The starting design was an 85-residue helical minibinder that sat with its first two helices against the β-strands of the chaperone NapD from Pasteurellaceae.

Target sequence: MLKKYTVTPMEQAQEWHVCGLVVQCNPQKIAKIKTALLSVPHTEIPAEDVAMGKLVVVMQSHDQHILLEQMEQARDIDGVITVSLVYHQQDDGNN

Starting design: QNIVEDIVKLFIREQKLLKKLGEKKRREELAKLADSYARLITMFGVDPDDFEKAFEKLLDMVPEGERKEAKKVVRRVRKVAKELQ

Structure prediction before any mutation:
């Protein structure tokens, strides 16, 4: 195997999943909640309502089970009230 | 700090991910995306007319050849969101 080792050829054909979530939380804890969410790989917060404690969260992974685990981890963050899946897109890397 | 514009920017980005699909599949996925965004803006209490107005302000983010299709999707977001609210 030569020095192109960052992704194996088989992993390049893996599925890619994108989900959009709405997180409702205690507004007084939103800064800590954002920090915890942003520590999750491939996770971003493109929109927020700080006063109402609502976040739009986008998570991505090649493995849907990882996304499910990450969503459950988000539900466990202190101050999170709900985590609602709004949208899920699957990208087949074979096309 | 404009949450409506932030949601519109996310919509535009997610819509672009669907360009690679064949036309029939793209139409199906765009309809699903519109329904998802109708729920999203409803959860945030965003007026569906304000969502459409914000999209029109950000239209330059959409390539010219894609604007007609994108406008149709936005009108579906507005229609579905008005039914939810």
């Amino acid at each position: 195997m030569l020095k192109k080792y960052t992704v194996t050829p088989m992993e390049q054909a893996q599925e890619w999943h994108v989900c959009g979530l709405v997180v409702q939380c205690n507004p007084q804890k939103i800064a800590k909640i954002k920090t915890a969410l942003l520590s999750v790989p491939h996770t971003e917060i493109p929109a927020e309502d700080v006063a109402m404690g609502k976040l739009v969260v986008v998570m991505q992974s090649h493995d849907q089970h990882i996304l499910l685990e990450q969503m459950e981890q988000a539900r466990d963050i202190d101050g999170v009230i709900t985590v609602s899946l709004v949208y899920h897109q699957q990208d087949d890397g074979n096309n | 700090q404009n949450i409506v514009e932030d949601i519109v920017k996310l919509f535009i980005r997610e819509q672009k991910l669907l360009k690679k699909l064949g036309e029939k599949k793209r139409r199906e996925e765009l309809a699903k995306l519109a329904d998802s965004y109708a729920r999203l803006i409803t959860m945030f209490g965003v007026d569906p007319d304000d969502f459409e107005k914000a999209f029109e302000k950000l239209l330059d983010m959409v390539p010219e050849g894609e604007r007609k299709e994108a406008k149709k999707v936005v009108r579906r977001v507005r229609k579905v969101a008005k039914e939810l609210q």

All structures here were predicted, and every binding outcome was computed from them rather than measured.

On binder helix 1, Ile3 lay against the target's Glu48 and Asp49, Asp6 against its Ala47, and Leu10 against its Pro46 and Val58. Binder Arg13 formed a salt bridge with target Glu44, and binder Glu14 hydrogen-bonded to target Tyr87. In the following loop, Lys20 paired with target Asp91.

On binder helix 2, Ser36 and Arg39 hydrogen-bonded to the backbone of target Val86, a residue that binder Leu40 also leaned on. Binder Met43 touched target Val22 and made a backbone hydrogen bond to target Lys54, while binder Phe44 nestled among the target's Val22, Asp49, Lys54, Leu55 and Val56. Each mutant was built on and compared with the running best, initially this design.

When I3L+L17R was introduced, predicted binding improved greatly. Binder Leu3 only grazed target Ala47, Glu48 and Asp49, a looser fit than isoleucine had. Further along helix 1, Leu17 had just brushed target Gln89, whereas Arg17 lay against target Val18, and binder Leu40 picked up target Val56. Arginine's long aliphatic stem can cover a valine while its charge stays solvated, which may have helped, but neither mutation was tested alone. Both were carried forward.

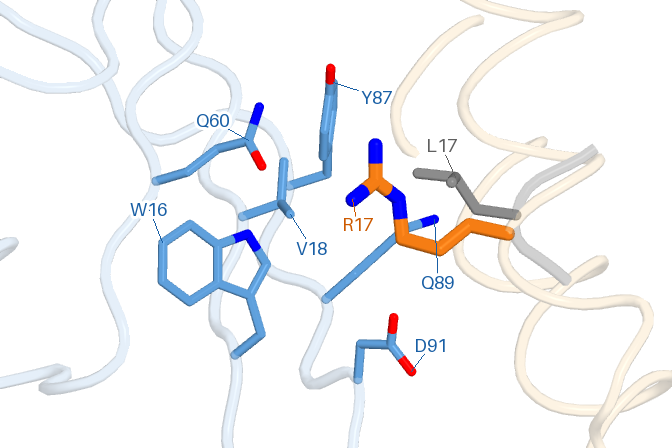
L17R, with the old side chain in gray, the new one in orange and target residues, including Val18, Gln60 and Gln89, in blue. Here and below, any dashes link polar atoms that lie close in one sampled model; the text goes by what most predictions agree on, which may be fewer bonds.

Following Q1S+S36Q, the modelled complex showed badly impaired binding. At the binder's N-terminus, Ser1 gave up a faint contact with target Glu48. On helix 2, Gln36 still touched target Tyr87 but lost serine's hydrogen bond and packing with target Val86, and binder Leu40 came off target Val56. The losses around helix 2 looked the likelier cause, though this pair could not establish that. Neither mutation was kept.

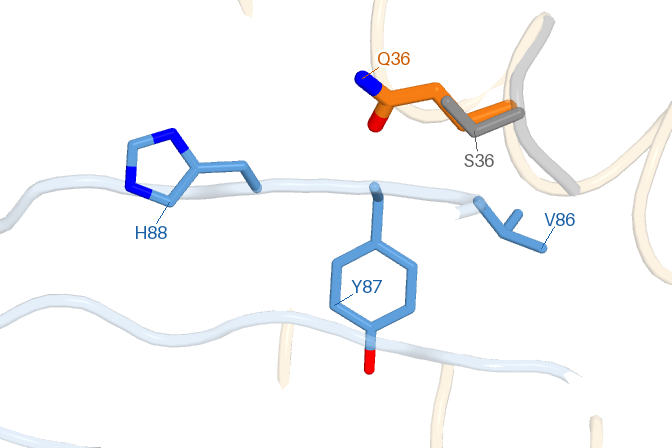
S36Q beside target Val86, Tyr87 and His88.

With E64K, the binder was expected to bind the target more avidly. Position 64 is on binder helix 4, and neither glutamate nor lysine made a lasting contact with NapD, so the contacts did not explain the gain. A longer-range effect of the charge reversal on this net acidic target is one possibility. Lys64 joined Leu3 and Arg17 in the running best.

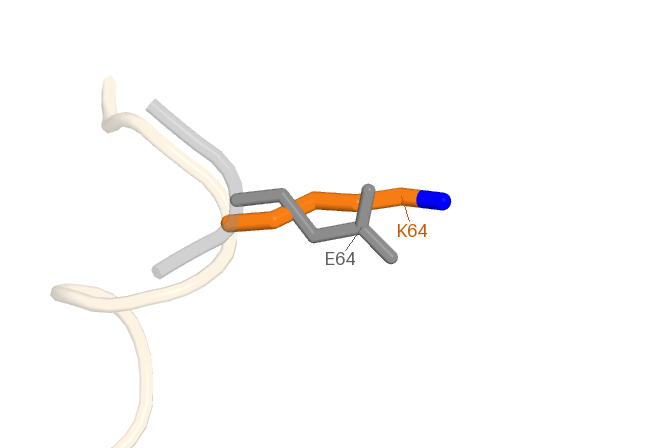
E64K, with no target residue close enough to be drawn.

Following S36Q alone, the binder was predicted to bind far more weakly. Binder Ser36 had nestled against target Val86 and hydrogen-bonded to its backbone; with glutamine, the binder could not be placed reliably on the target. This mutation was therefore sufficient for a large loss without Q1S. A serine hydroxyl reaches a backbone only at close range, so the longer glutamine probably lacked room.

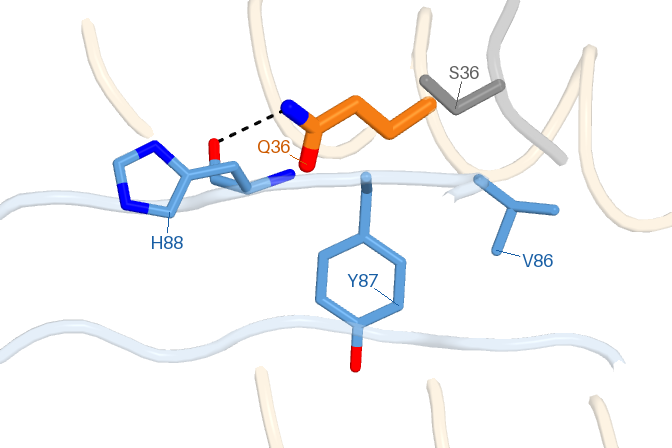
S36Q as a single mutation, with target Val86, Tyr87 and His88.

In terms of computed binding, I7F was a big step backward from the running best. Ile7, on binder helix 1, had made only glancing contact with target Ala47, and the mutant gave no trustworthy arrangement of the complex. A light contact need not mean spare room: the ring may have crowded the target or disturbed the binder's own helix packing.

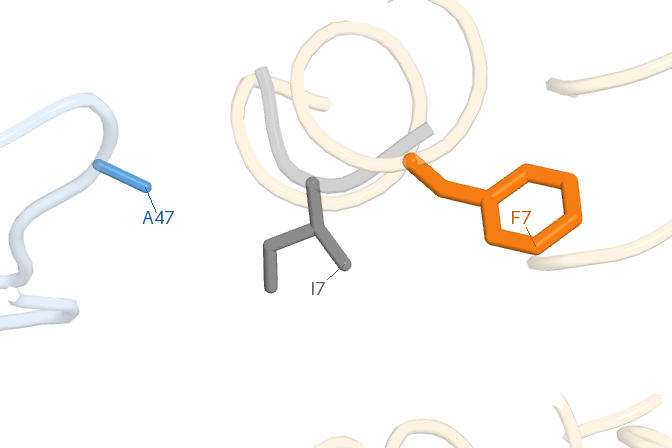
I7F laid onto the earlier design's pose, next to target Ala47.

When L10F was introduced into the running best, predicted binding was sharply weakened. Binder Leu10 had fitted against target Pro46 and Val58, a nonpolar patch well suited to an aliphatic side chain. With phenylalanine the binding mode became uncertain, so its contacts could not be read. My inference is that the rigid, larger ring exceeded the space under helix 1.

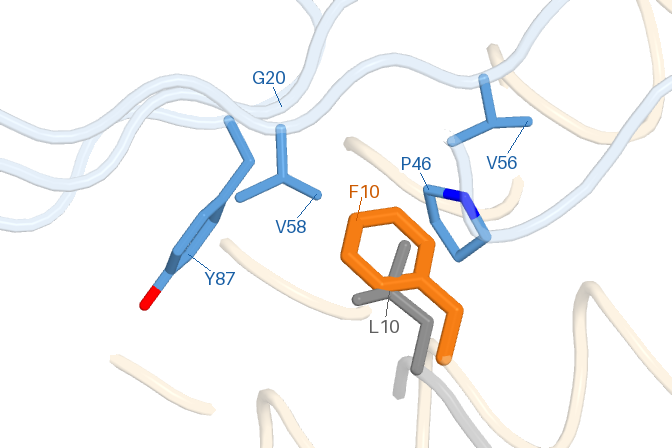
L10F among target residues including Pro46, Val56 and Val58.

Following Y37H, the complex showed impaired binding in the prediction. Tyr37, on binder helix 2, had both packed against and hydrogen-bonded to target Tyr87. His37 kept the packing without the hydrogen bond, and neighbouring Ser36 lost its bond to the backbone of target Val86. The smaller, more polar ring may have supported this stretch of helix less well. The running best was unchanged.

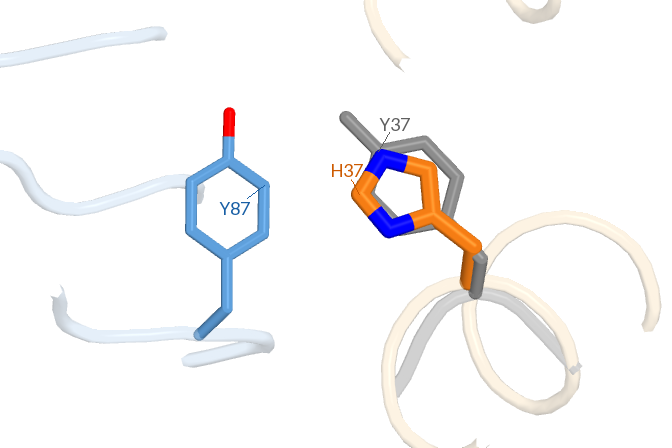
Y37H next to target Tyr87.

With R13N+S36F, the binder was expected to bind much less avidly. The mutations removed the side chains behind binder Arg13's salt bridge to target Glu44 and binder Ser36's hydrogen bond to target Val86, and no dependable docking emerged. A bulky ring at 36 would fit the crowding suggested by S36Q, but the share due to Asn13 could not be separated.

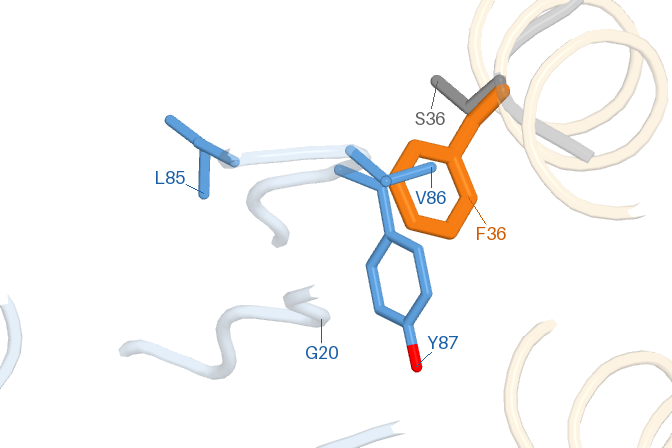
S36F laid onto the earlier design's pose, with target Gly20, Leu85, Val86 and Tyr87.

Following E23K, the binder was modelled as binding more weakly. Position 23, on binder helix 2, had no persistent target contact before or after, leaving the loss unexplained. This was the same charge reversal as E64K with the opposite result, so simply making the binder more positive was not a general recipe.

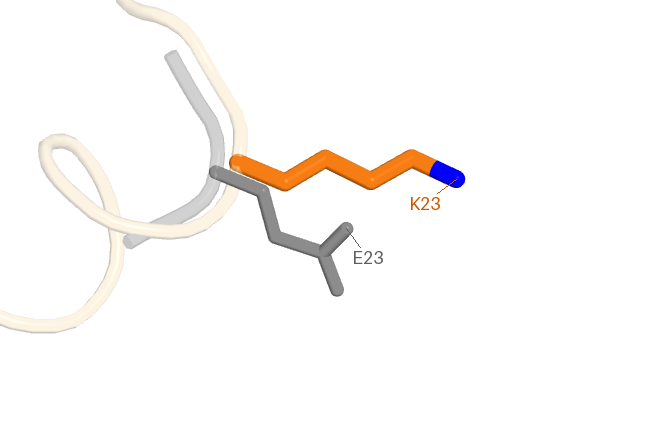
E23K, with no target residue near enough to show.

In terms of predicted binding, Y37F was a large improvement over the running best. Binder Phe37 still rested against target Tyr87, although the hydrogen bond went with the hydroxyl. Histidine had also lost that bond and fared worse, so the three residues together suggested that a full-sized hydrophobic ring was what counted. A partly buried hydroxyl can cost more in lost hydration than its hydrogen bond repays. Phe37 was carried forward with Leu3, Arg17 and Lys64.

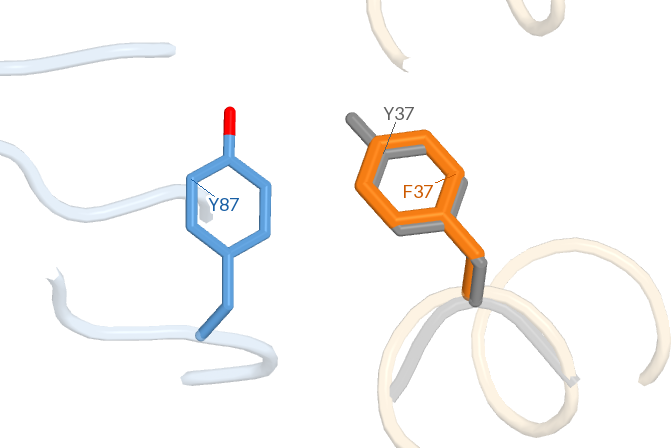
Y37F beside target Tyr87.

When D6I was introduced, computed binding fell steeply. Asp6 on binder helix 1 had lain against target Ala47, and the isoleucine mutant had no convincing placement on NapD. A nonpolar residue beside an alanine sounds reasonable, but β-branching puts bulk close to the helix backbone. Either that shape or the loss of the carboxylate could have been responsible.

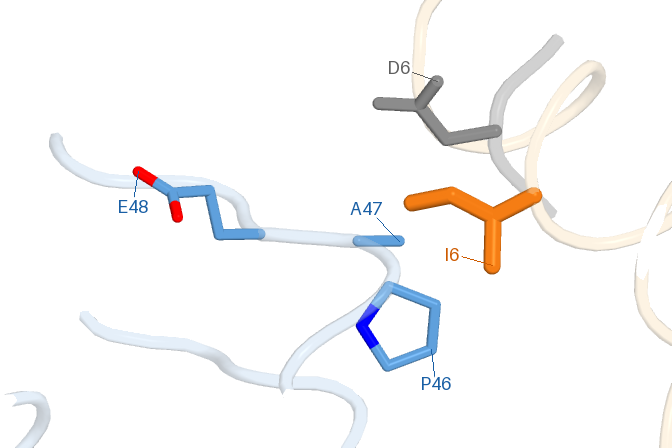
D6I laid onto the earlier design's pose, near target Pro46, Ala47 and Glu48.

Following L3M, the modelled complex showed essentially unchanged binding. Binder Met3 settled against target Glu48 and Asp49, which Leu3 had merely skimmed. Closer contact between a nonpolar side chain and these acidic residues apparently bought little, and the running best retained leucine.

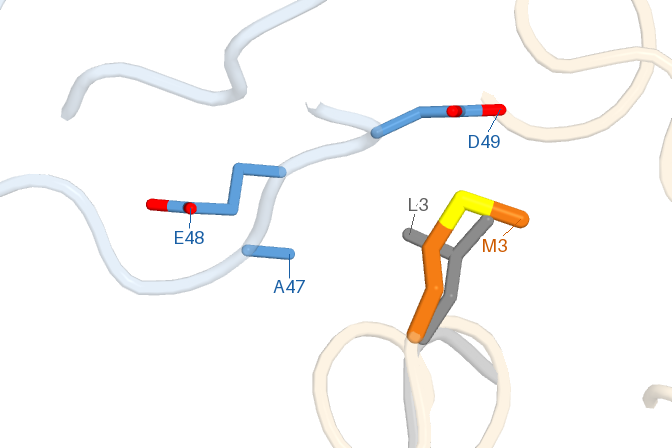
L3M alongside target Ala47, Glu48 and Asp49.

With K20L+R39L, the binder was predicted to hold the target less avidly. In the binder's loop, Lys20 had been brushing target Asn94 and Asn95, while Arg39 on helix 2 had hydrogen-bonded to the backbone of target Val86. Neither leucine kept a stable target contact. A leucine side chain cannot donate a hydrogen bond, which makes R39L the more natural suspect, though it was not isolated.

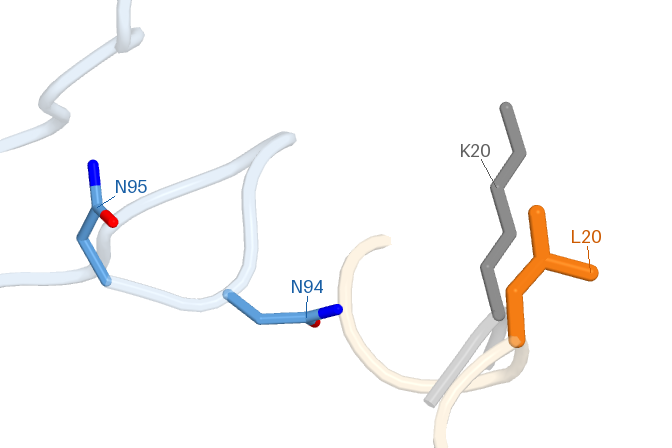
K20L near target Asn94 and Asn95.

Following R13Q+R17L, the binder was expected to bind more weakly. Binder Gln13 lost the salt bridge to target Glu44, and the return to leucine at 17 left only slight contact with target Val18 and Gln89. A new hydrogen bond from binder Glu14 to target Gln89 evidently did not compensate. From this mutant alone, the loss could have come from either arginine or both.

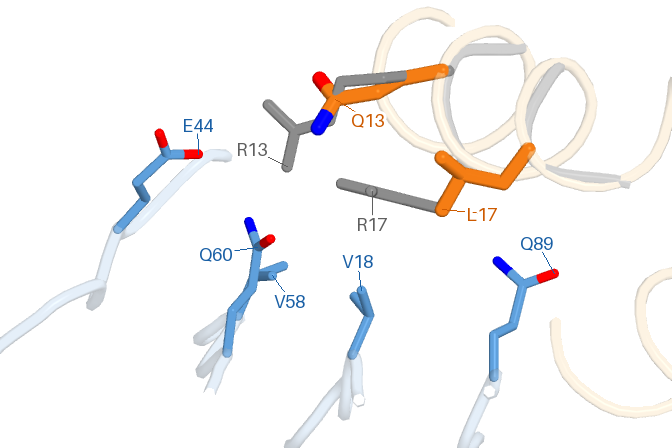
R13Q+R17L, with target residues including Val18, Glu44 and Gln89.

In terms of computed binding, R13I was neither a gain nor a loss. Binder Ile13 made no sustained target contact, so the salt bridge to target Glu44 appeared dispensable, as solvent-exposed ion pairs often are. That pointed toward R17L as the cause of the previous loss, with the caveat that glutamine and isoleucine need not behave alike at 13. Arg13 stayed.

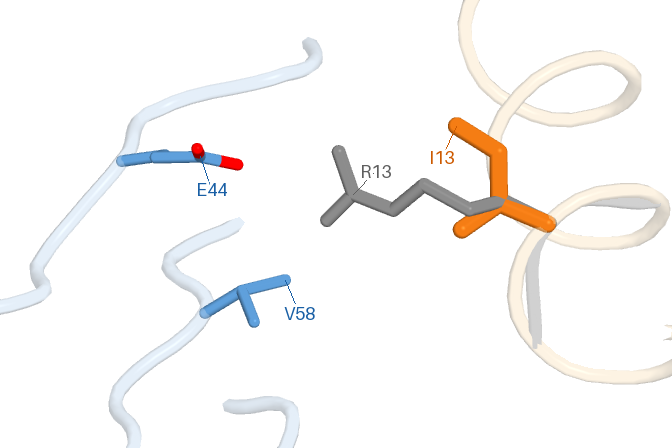
R13I with target Glu44 and Val58.

When K20R was introduced, predicted binding was left much as it was. Binder Arg20 formed a salt bridge with target Asp91 in place of lysine's light touch on target Asn94 and Asn95. These residues lie near the target's C-terminus, where mobility and competing water may make an ion pair worth little. The mutation was not adopted.

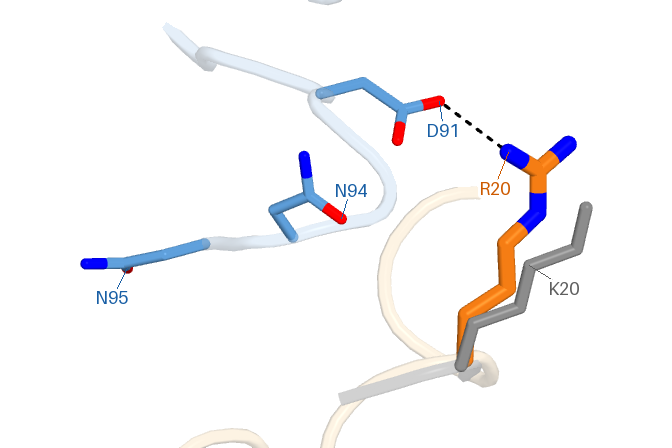
K20R near target Asp91, Asn94 and Asn95.

Following S36I, the modelled complex showed severely impaired binding. Binder Ile36 touched target Tyr87 but lost both the hydrogen bond and the packing with target Val86. The damage spread along helix 2: binder Phe37 left target Tyr87, and binder Leu40 left target Val56 and Val86. Polar glutamine and nonpolar isoleucine had now each done poorly alone, consistent with a larger side chain levering the helix off the strands.

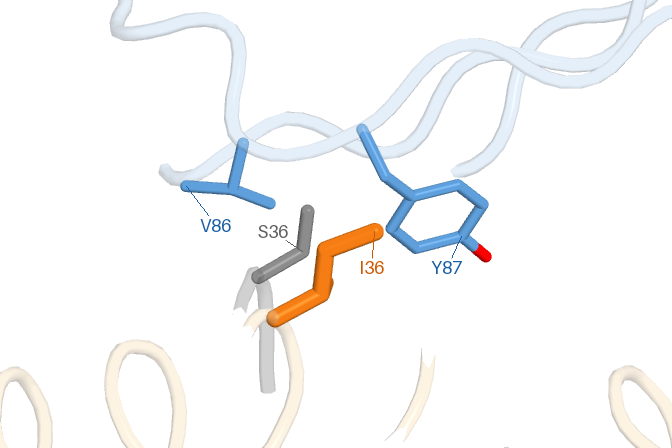
S36I beside target Val86 and Tyr87.

With D6E, the binder was expected to bind about as before. Binder Glu6 lay against target Ala47 just as aspartate had. An extra methylene was thus tolerated where isoleucine was not, suggesting that this site cared more about polarity or branching than exact length. Asp6 was retained.

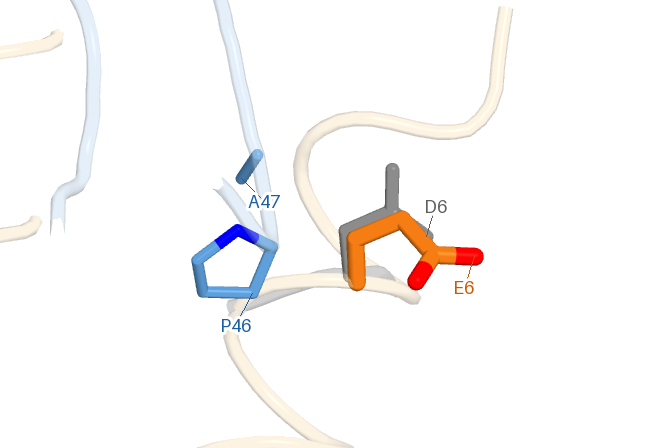
D6E next to target Pro46 and Ala47.

The best design overall was I3L+L17R+Y37F+E64K. It was predicted to bind far better than the start, and its interface was modelled with confidence.

Final sequence: QNLVEDIVKLFIREQKRLKKLGEKKRREELAKLADSFARLITMFGVDPDDFEKAFEKLLDMVPKGERKEAKKVVRRVRKVAKELQ

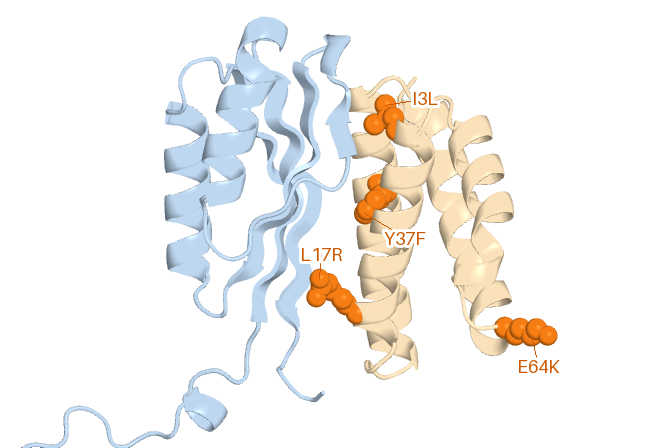
The whole final complex, with the target in pale blue, the binder in pale orange and side chains that differ from the start as orange spheres.

Taken together, the predictions favored a binder whose helix 2 lay close against NapD's strands. That meant a small serine at binder position 36 to hydrogen-bond to the backbone of target Val86, phenylalanine at 37 against target Tyr87, and probably arginine at 39 to reach the same backbone. Binder Leu40, Met43 and Phe44 covered the nonpolar surface around target Val22, Val56 and Val86, although they were never varied. On binder helix 1, the predictions favored aliphatic residues at 7 and 10, an acidic residue at 6, and probably arginine at 17 over target Val18. Away from the interface, they preferred lysine at binder position 64 and glutamate at 23, for reasons the contacts did not reveal.

Binder positions 3, 13 and 20 tolerated the single mutations tried, and making or breaking a salt bridge at 13 or 20 changed predicted binding little. What the predictions argued against was histidine at 37 and, most strongly, extra bulk where the helices met the target: a larger residue at 36, phenylalanine at 7 or 10, or isoleucine at 6.